# Mutating a minibinder against a NusG-like protein

The starting design is an 84-residue, three-helix minibinder, and its target is a NusG-like N-terminal domain-containing protein from unclassified Acidobacteriota. All structures and binding outcomes here are computer predictions, not measurements.

Target sequence: MRQQQWPWFAILSRTGREKTTTLLLENSGYQCFLPVSKSRRLWSDRVKELEVPLFPGYLFCRMNPHNRLPVLQTPGVIQIVGVGKTPIAVEDDEIAAIHSAEKNGQSVMPWPYVKIGHAARIEYGPLTGLTGIVVKIKSGWKLILSVTLLQRSVAVEIDRNWLGAPGQGNSMGFKGDSDSSTPVDPTHLSRARGFPGELAEAE

Starting design: NEELEELLQYLEAVANYFKHPYELDIGEEMKQPILKFLEEHLKMLEDLDKKADQYMDDEEEKKEFKKFLKKIQKKYKKIQKKLQ

The predicted pose of the binder on its target:
């Protein structure tokens, strides 16, 4: 039995200050996750390996929702995502999926938050066990992972061979889940109210 | 300023990802979501332009930053045009 952990929460930070805010929170003892895409840039004839935030303005932090003040007092933190002063947890599975994709060195890019494509489970390869929406584009296959609270998604480059045989129609999704029992449909309220508009209200 | 540069790099990566319209053979139903997504990113570029004026004090560095920023804006607008 693993120890219980506080839920994940999305922390809105100043855009461009996500890394610094993450470090400050970690130095205060919080477990944080800042999903990034790695890229190389030549600036002033130097090669830099850059970690570009996948969700600009957001980082994720396990915290006690009943003791918000130390997080809010951290330089760079604007607010904790929720309704009024009540934080709303981010689903652990959503964070774990994005963390797994980043940890395994997959190419991860921002993607529109939509449910267009085919629900699938990764059967082979480094991302085995992850579920999400799979899409095919000319440049390749993508697994779409989302943070529902933020209505933001990322696309993970995947190999078609990781999806397994076409017989997936009678797989676990058929037995354990009808379509109506899986992920929350668009009928739920969006608490984050789209990402940027309500963030700017503090300005 | 490294944070402003990182956000600009994010915006370029998004533009590069969507840059070739016939490689975006992703179905008609994705067209409007992508157009909206790109519009949101164009607004972030406009905000970055203002932040460069506010926070960058090295005029040569700022000039190169804005030159790069405008190049990226053109990429976004070109993609939007082709998706219409």
């Amino acid at each position: 039995m693993r120890q219980q952990q506080w839920p994940w929460f999305a922390i809105l930070s100043r855009t461009g200050r996500e890394k610094t805010t993450t470090l400050l929170l970690e130095n205060s003892g919080y477990q944080c996750f800042l999903p990034v895409s790695k890229s190389r840039r030549l600036w002033s004839d130097r090669v830099k390996e850059l970690e570009v935030p996948l969700f600009p303005g957001y980082l994720f932090c396990r915290m006690n929702p009943h003791n918000r003040l130390p997080v809010l007092q951290t330089p760079g933190v604007i607010q904790i995502v929720g309704v009024g002063k009540t934080p709303i947890a981010v689903e652990d599975d959503e964070i774990a999926a994005i963390h797994s994709a980043e940890k395994n060195g997959q190419s991860v890019m921002p993607w529109p938050y939509v449910k267009i494509g085919h629900a699938a489970r990764i059967e082979y390869g480094p991302l085995t066990g992850l579920t999400g929406i799979v899409v095919k584009i000319k440049s390749g296959w993508k697994l779409i992972l989302s943070v529902t609270l933020l209505q933001r998604s990322v696309a993970v480059e995947i190999d078609r061979n990781w999806l397994g045989a076409p017989g997936q129609g009678n797989s676990m999704g058929f037995k354990g889940d009808s379509d109506s029992s899986t992920p929350v449909d668009p009928t739920h309220l969006s608490r984050a109210r789209g990402f940027p508009g309500e963030l700017a209200e503090a300005e | 300023n490294e944070e402003l540069e990182e956000l600009l790099q994010y915006l370029e990566a998004v533009a590069n990802y969507f840059k070739h319209p016939y490689e975006l053979d992703i179905g008609e139903e994705m067209k409007q979501p992508i157009l909206k997504f790109l519009e949101e990113h164009l607004k972030m570029l406009e905000d970055l332009d203002k932040k460069a004026d506010q926070y960058m004090d090295d005029e040569e560095e700022k000039k190169e930053f804005k030159k790069f920023l405008k190049k990226i804006q053109k990429k976004y607008k070109k993609i939007q045009k082709k998706l219409q």

The binder's first helix runs from the target's Thr15–Arg17 loop past its Val52 to its Met109–Trp111 strand. The loop that follows reaches target Ile137 and Lys138, helix 2 lies along target Pro110 to Ile116, and helix 3 touches target Trp43. Each step is compared with the current lead, initially this design.

## Glutamine in place of Asp25 and Ile26

In the binder's loop, Asp25 rests against target Lys138 and Ile26 against target Ile137. With glutamine at both positions, predicted binding is reduced. The binder shifts, Gln25 only grazes the lysine, and Gln26 has no lasting partner. Losing either the negative charge or the hydrophobic contact could be responsible.

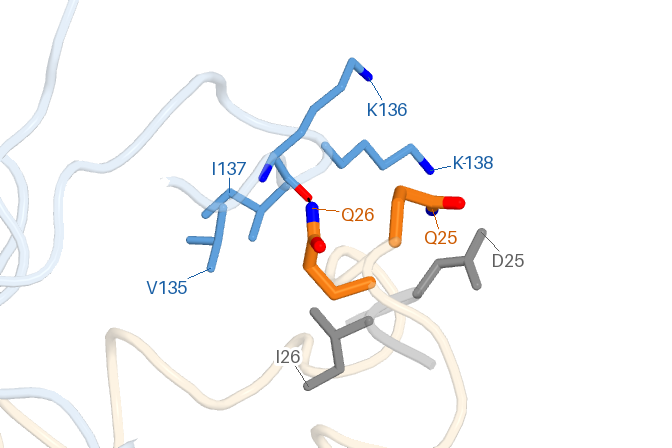
Glutamine in place of Asp25 and Ile26 near target Val135 to Lys138, with old side chains gray, new ones orange and target residues blue. Only one of the repeated predictions is pictured each time, with dashes for its possible hydrogen bonds; a bond that most other predictions lack is treated as absent in the text.

## Glutamine in place of Tyr10

Tyr10, on helix 1, nestles against target Val52, Pro56 and Pro110. Glutamine here is predicted to be strongly deleterious, and no reliable bound arrangement emerges. A flexible amide probably cannot replace a broad ring on this nonpolar patch.

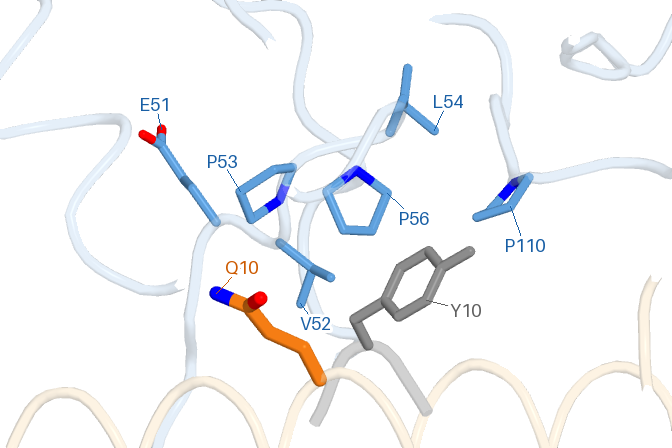
Glutamine in place of Tyr10, with target Val52, Pro56 and Pro110.

## Tyrosine in place of Leu7 and Phe37

Leu7 on helix 1 meets target Thr15, while Phe37 on helix 2 covers target Pro110, Trp111 and Pro112. Making both tyrosine reduces predicted binding. Tyr7 hardly reaches the threonine, and Tyr37 loses target Pro110. Either site may struggle to fit a longer, more polar side chain.

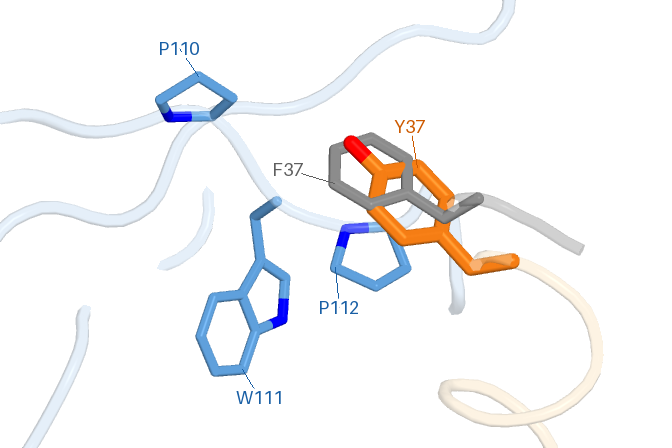
Tyrosine in place of Phe37, with target Pro110, Trp111 and Pro112.

## Tyrosine in place of Val14, leucine in place of Glu23

Val14 on helix 1 sits on target Pro110, and Glu23 in the loop brushes target Ile137 to Ser139. Predicted binding is sharply reduced by this pair, leaving the binder's placement uncertain. Tyrosine may crowd a space suited to valine, though the loop mutation could contribute.

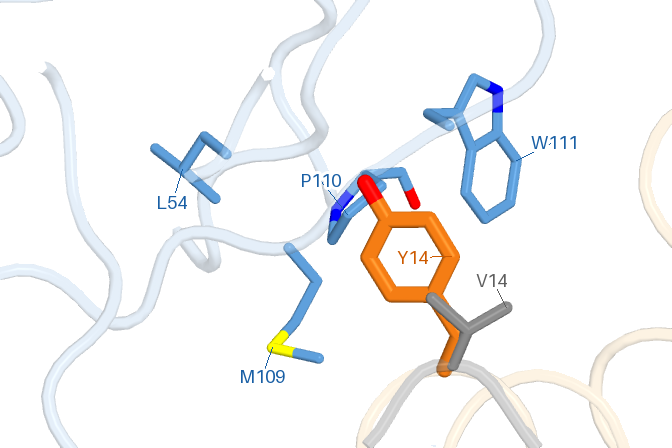
Tyrosine in place of Val14, overlaid on the earlier pose beside target Met109 to Trp111.

## Methionine in place of Ala13

Ala13, on helix 1, makes no consistent contact with the target. Methionine improves predicted binding, and this variant becomes the current lead. The binder resettles with Met13 against target Ser37, Met109 and Pro110, so the long, flexible side chain likely fills space that alanine leaves empty.

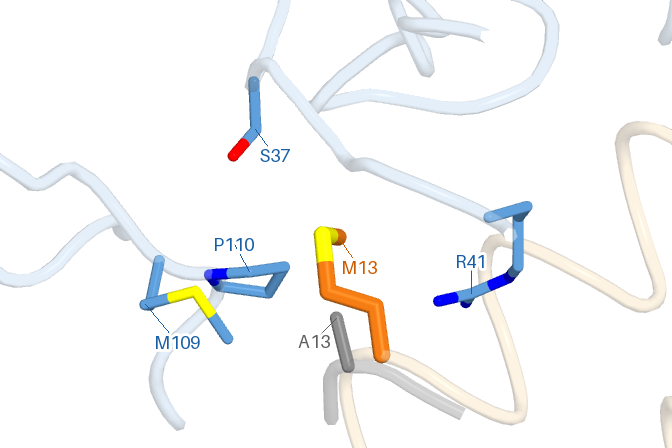
Methionine in place of Ala13, with target Ser37, Met109 and Pro110.

## Lysine in place of Met30

Met30, on helix 2, lies against target Trp111, Val114 and Ile116. Lysine is predicted to be deleterious. In a shifted pose it meets target Asp179 instead, and binder Glu29 and Pro33 lose their contacts, though others form elsewhere. A charge seems ill suited to the hydrophobic patch.

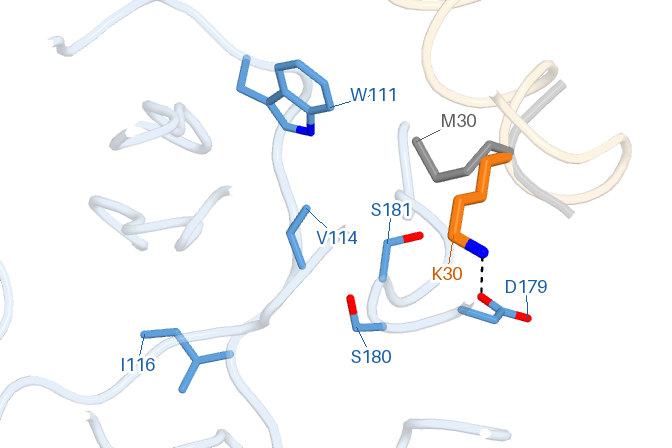
Lysine in place of Met30, with target Trp111, Val114, Ile116 and Asp179.

## Phenylalanine in place of Tyr10, tryptophan in place of Glu29

Tyr10 contacts target Val52, Pro56 and Pro110, and Glu29 on helix 2 touches target Ile116. Predicted binding is essentially unchanged by the pair, so the current lead stays.

Phe10 meets target Ser37, Val52 and Pro110, while Trp29 reaches target Val114, Val135 and Pro186. The binder moves and sheds some helix 1 contacts. The ring at position 10 may matter more than its hydroxyl, although the two mutations could offset each other.

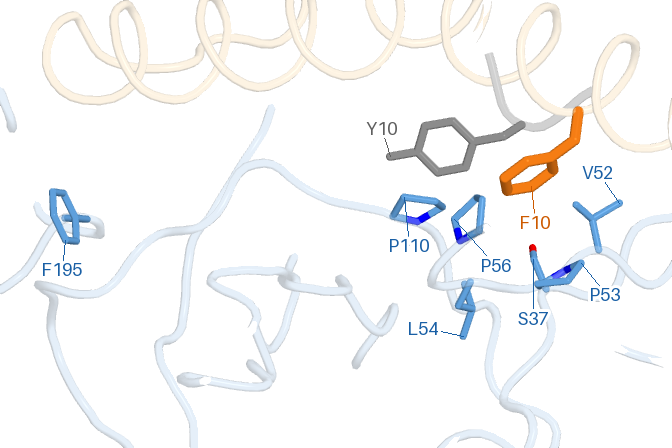
Phenylalanine in place of Tyr10, with target Ser37, Val52, Pro56 and Pro110.

## Glutamine in place of Met30

This step puts an uncharged amide where Met30 meets target Trp111, Val114 and Ile116. Predicted binding is reduced. Gln30 only skims the valine, and binder Glu29 and Pro33 again disengage. Taken with lysine, this suggests the site prefers a nonpolar side chain.

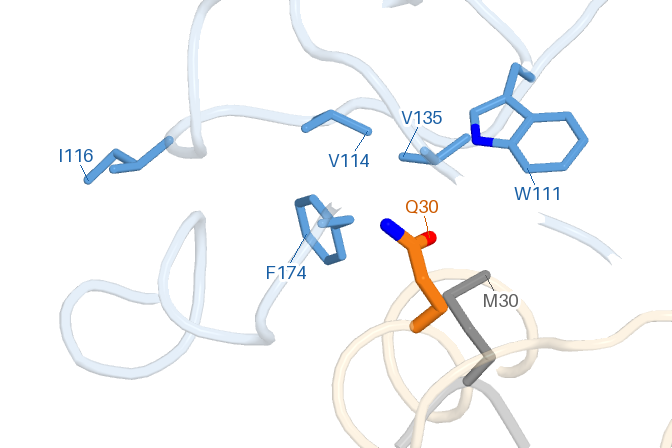
Glutamine in place of Met30, with target Trp111, Val114 and Ile116.

## Histidine in place of Glu23, leucine in place of Phe37

Glu23 lightly touches target Lys138, while Phe37 spans target Pro110 to Pro112. Together the mutations greatly reduce predicted binding. As the binder shifts, His23 hydrogen-bonds to target Ser139 and Asp25 forms a salt bridge with target Lys138, but Leu37 has no steady partner. Losing the ring plausibly outweighs the loop's gains.

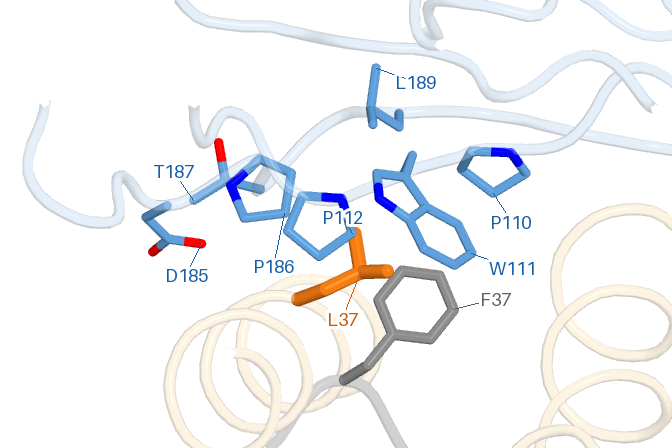
Leucine in place of Phe37, with target Pro110, Trp111 and Pro112.

## Valine in place of Lys51

Lys51, on helix 2, has no regular target contact. Valine is predicted to be neutral and is not kept. The binder repositions, with Val51 against target Arg14 and Glu3 hydrogen-bonded to the target's backbone, but Met13 and Val14 leave target Pro110. Gains and losses may cancel.

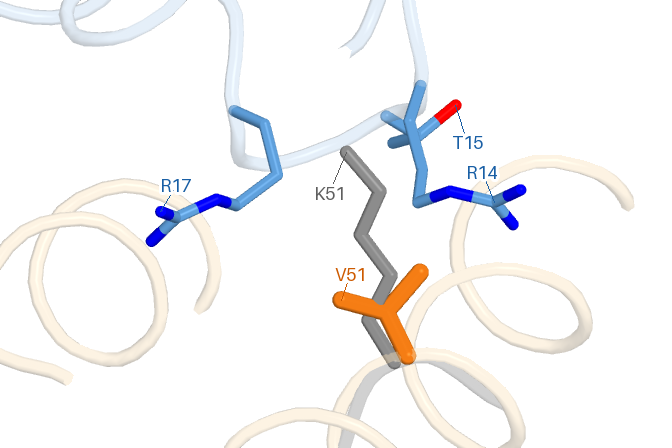
Valine in place of Lys51 near target Arg14, with the old binder overlaid on the new pose.

## Glycine in place of Tyr10, tyrosine in place of Phe18

On helix 1, Tyr10 covers target Val52, Pro56 and Pro110, while Phe18 now only grazes target Pro110 to Pro112. The combination is predicted to be severely deleterious and yields no dependable pose. Glycine removes the ring and may loosen the helix, though an effect of Tyr18 cannot be excluded.

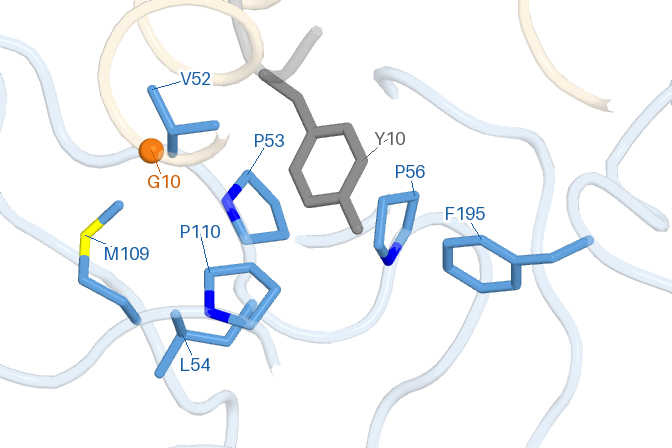
Glycine in place of Tyr10, overlaid on the earlier pose beside target Val52, Pro56 and Pro110.

## Methionine in place of Glu6, tryptophan in place of Asp47

Glu6 on helix 1 forms a salt bridge with target Lys19, while Asp47 on helix 2 has no stable target partner. Predicted binding is improved, and both mutations enter the current lead.

Met6 settles against target Gly16, Val52 and Pro53, and binder Glu3 gains a salt bridge with target Arg14. Trp47 remains unengaged. The new nonpolar packing is a plausible cause, but this step does not separate the mutations.

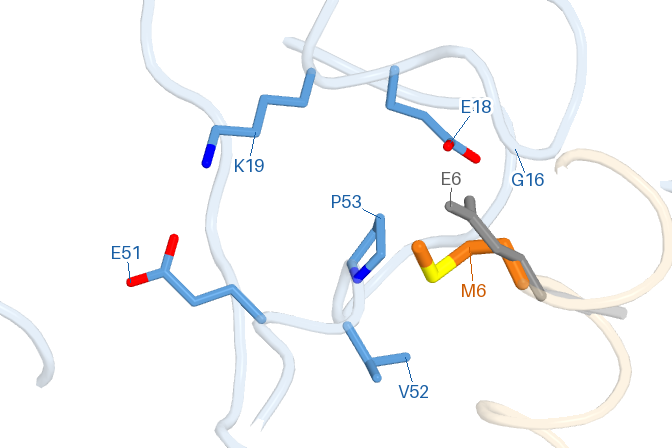
Methionine in place of Glu6, with target Gly16, Lys19, Val52 and Pro53.

## Leucine in place of Pro33, arginine in place of Phe68

Pro33 on helix 2 touches target Val114, and Phe68 on helix 3 leans on target Trp43. Changing both greatly reduces predicted binding, and the binder cannot be placed reliably. Lost aromatic packing or a reshaped helix 2 might be responsible, but there are no contacts to decide between them.

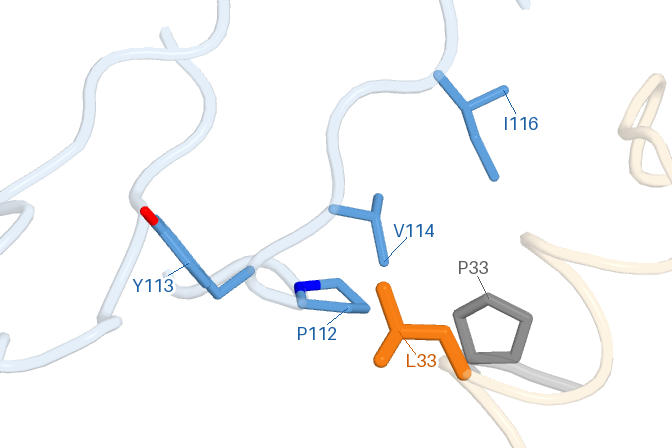
Leucine in place of Pro33, overlaid on the earlier pose beside target Pro112 to Val114.

## Tyrosine in place of Trp47

Binder Trp47 makes no lasting target contact. With tyrosine, predicted binding is about the same, and the current lead keeps tryptophan. Tyr47 reaches target Pro196 and Gly197, while binder Glu5 and Gln9 lose target Arg41. Tryptophan itself appears dispensable here.

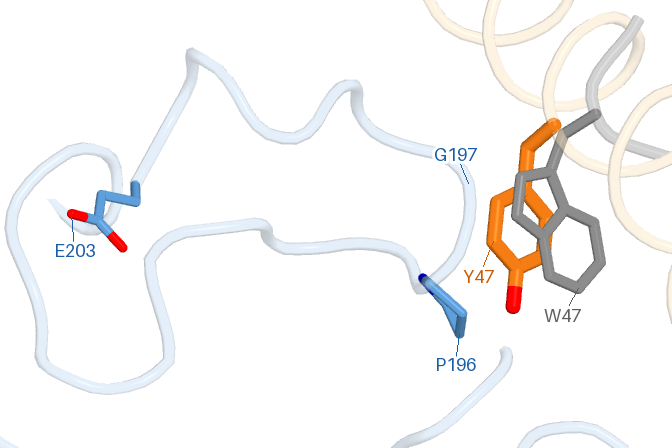
Tyrosine in place of Trp47, with target Pro196 and Gly197.

## Arginine in place of Leu8, aspartate in place of Glu40

Neither Leu8 on helix 1 nor Glu40 on helix 2 steadily touches the target. The pair is predicted to be strongly deleterious. The pose changes: Asp40 meets target Phe195, Arg8 stays unengaged, and Met6 loses target Gly16 and Val52. The cause may lie within the binder, since arginine could disturb packing between helices and aspartate favors helices less than glutamate does.

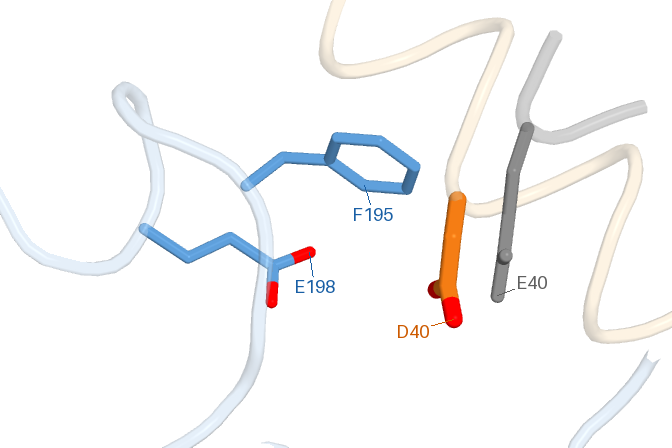
Aspartate in place of Glu40, with target Phe195 and Glu198.

## Leucine in place of Pro33, aspartate in place of Trp47

Pro33 rests on target Val114, while Trp47, which returns to its starting identity, has no steady target partner. Predicted binding is improved, making this the current lead.

Leu33 only brushes target Pro112 to Val114, and Asp47 stays free. The binder shifts, bringing Ile34 onto target Trp111 and losing some helix 1 contacts. Removing proline may let helix 2 settle better, but neither mutation is isolated.

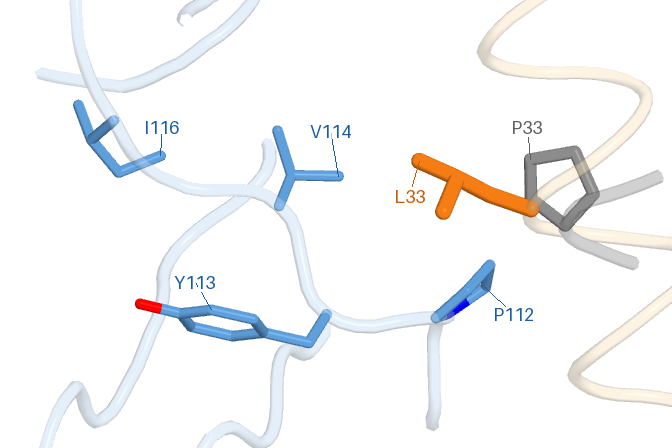
Leucine in place of Pro33, with target Pro112, Tyr113 and Val114.

## Tryptophan in place of Leu24, arginine in place of Phe68

Leu24 in the loop now contacts target Ile137, and Phe68 contacts target Trp43. The pair is predicted to be neutral and is not carried forward. The binder shifts, and neither new residue holds a target contact. Leu33 and Arg68 are tolerated together here, unlike earlier, a difference the contacts do not explain.

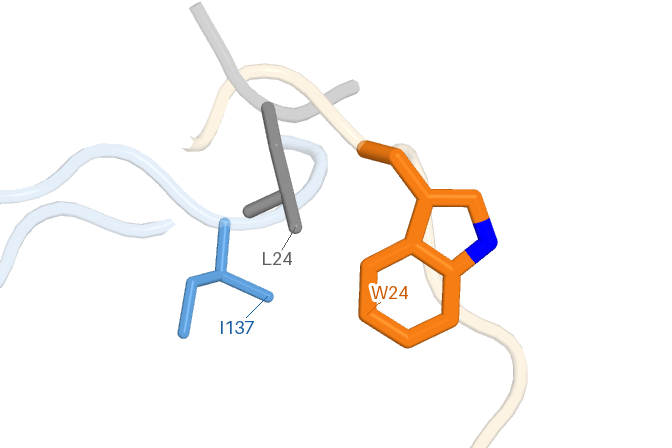
Tryptophan in place of Leu24, with target Ile137.

## Tryptophan in place of Leu24 alone

This step replaces Leu24, beside target Ile137, while keeping Phe68. Predicted binding is effectively unchanged, and the current lead stands. In an altered pose, Trp24 touches target Trp111 and Ile137, and Asp25 forms a backbone hydrogen bond with target Lys136. The added contacts bring no evident advantage.

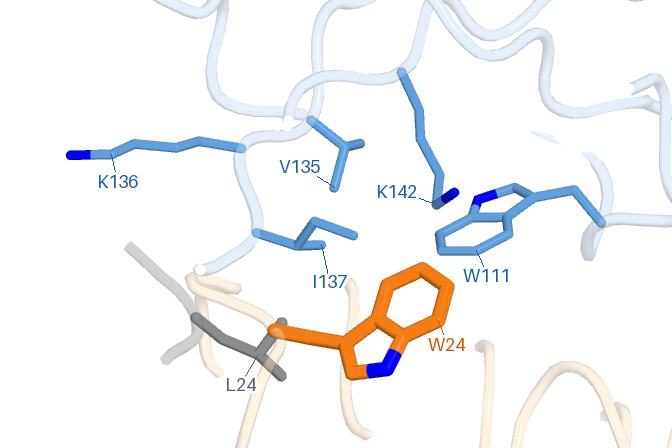
Tryptophan in place of Leu24, with target Trp111, Lys136 and Ile137.

## What this target wants from a binder

The best design overall has methionine in place of Glu6 and Ala13, and leucine in place of Pro33. Its predicted binding is greatly improved over the start, and its interface is modelled with confidence.

Final design: NEELEMLLQYLEMVANYFKHPYELDIGEEMKQLILKFLEEHLKMLEDLDKKADQYMDDEEEKKEFKKFLKKIQKKYKKIQKKLQ

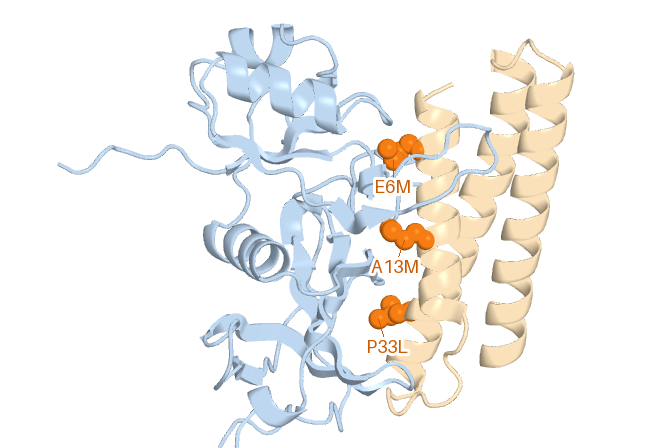
The final complex, with the target pale blue, the binder pale orange and side chains that differ from the start as orange spheres.

The predictions favor nonpolar coverage of target Val52 and Met109 to Pro112. On the binder's first helix, that means an aromatic ring at position 10, methionine at 13, and probably methionine at 6 and a compact residue at 14. On helix 2, they favor methionine over polar residues at 30 and, judging from paired mutations, phenylalanine at 37. Ile34 joins this patch in the best design, where leucine occupies 33.

Binder positions 24, 47 and 51 appear more tolerant. The predictions argue against removing the ring at 10 or making 30 polar and, less certainly, against adding bulk at 14, replacing Phe37, or changing residues such as Leu8 that may support the binder's own fold.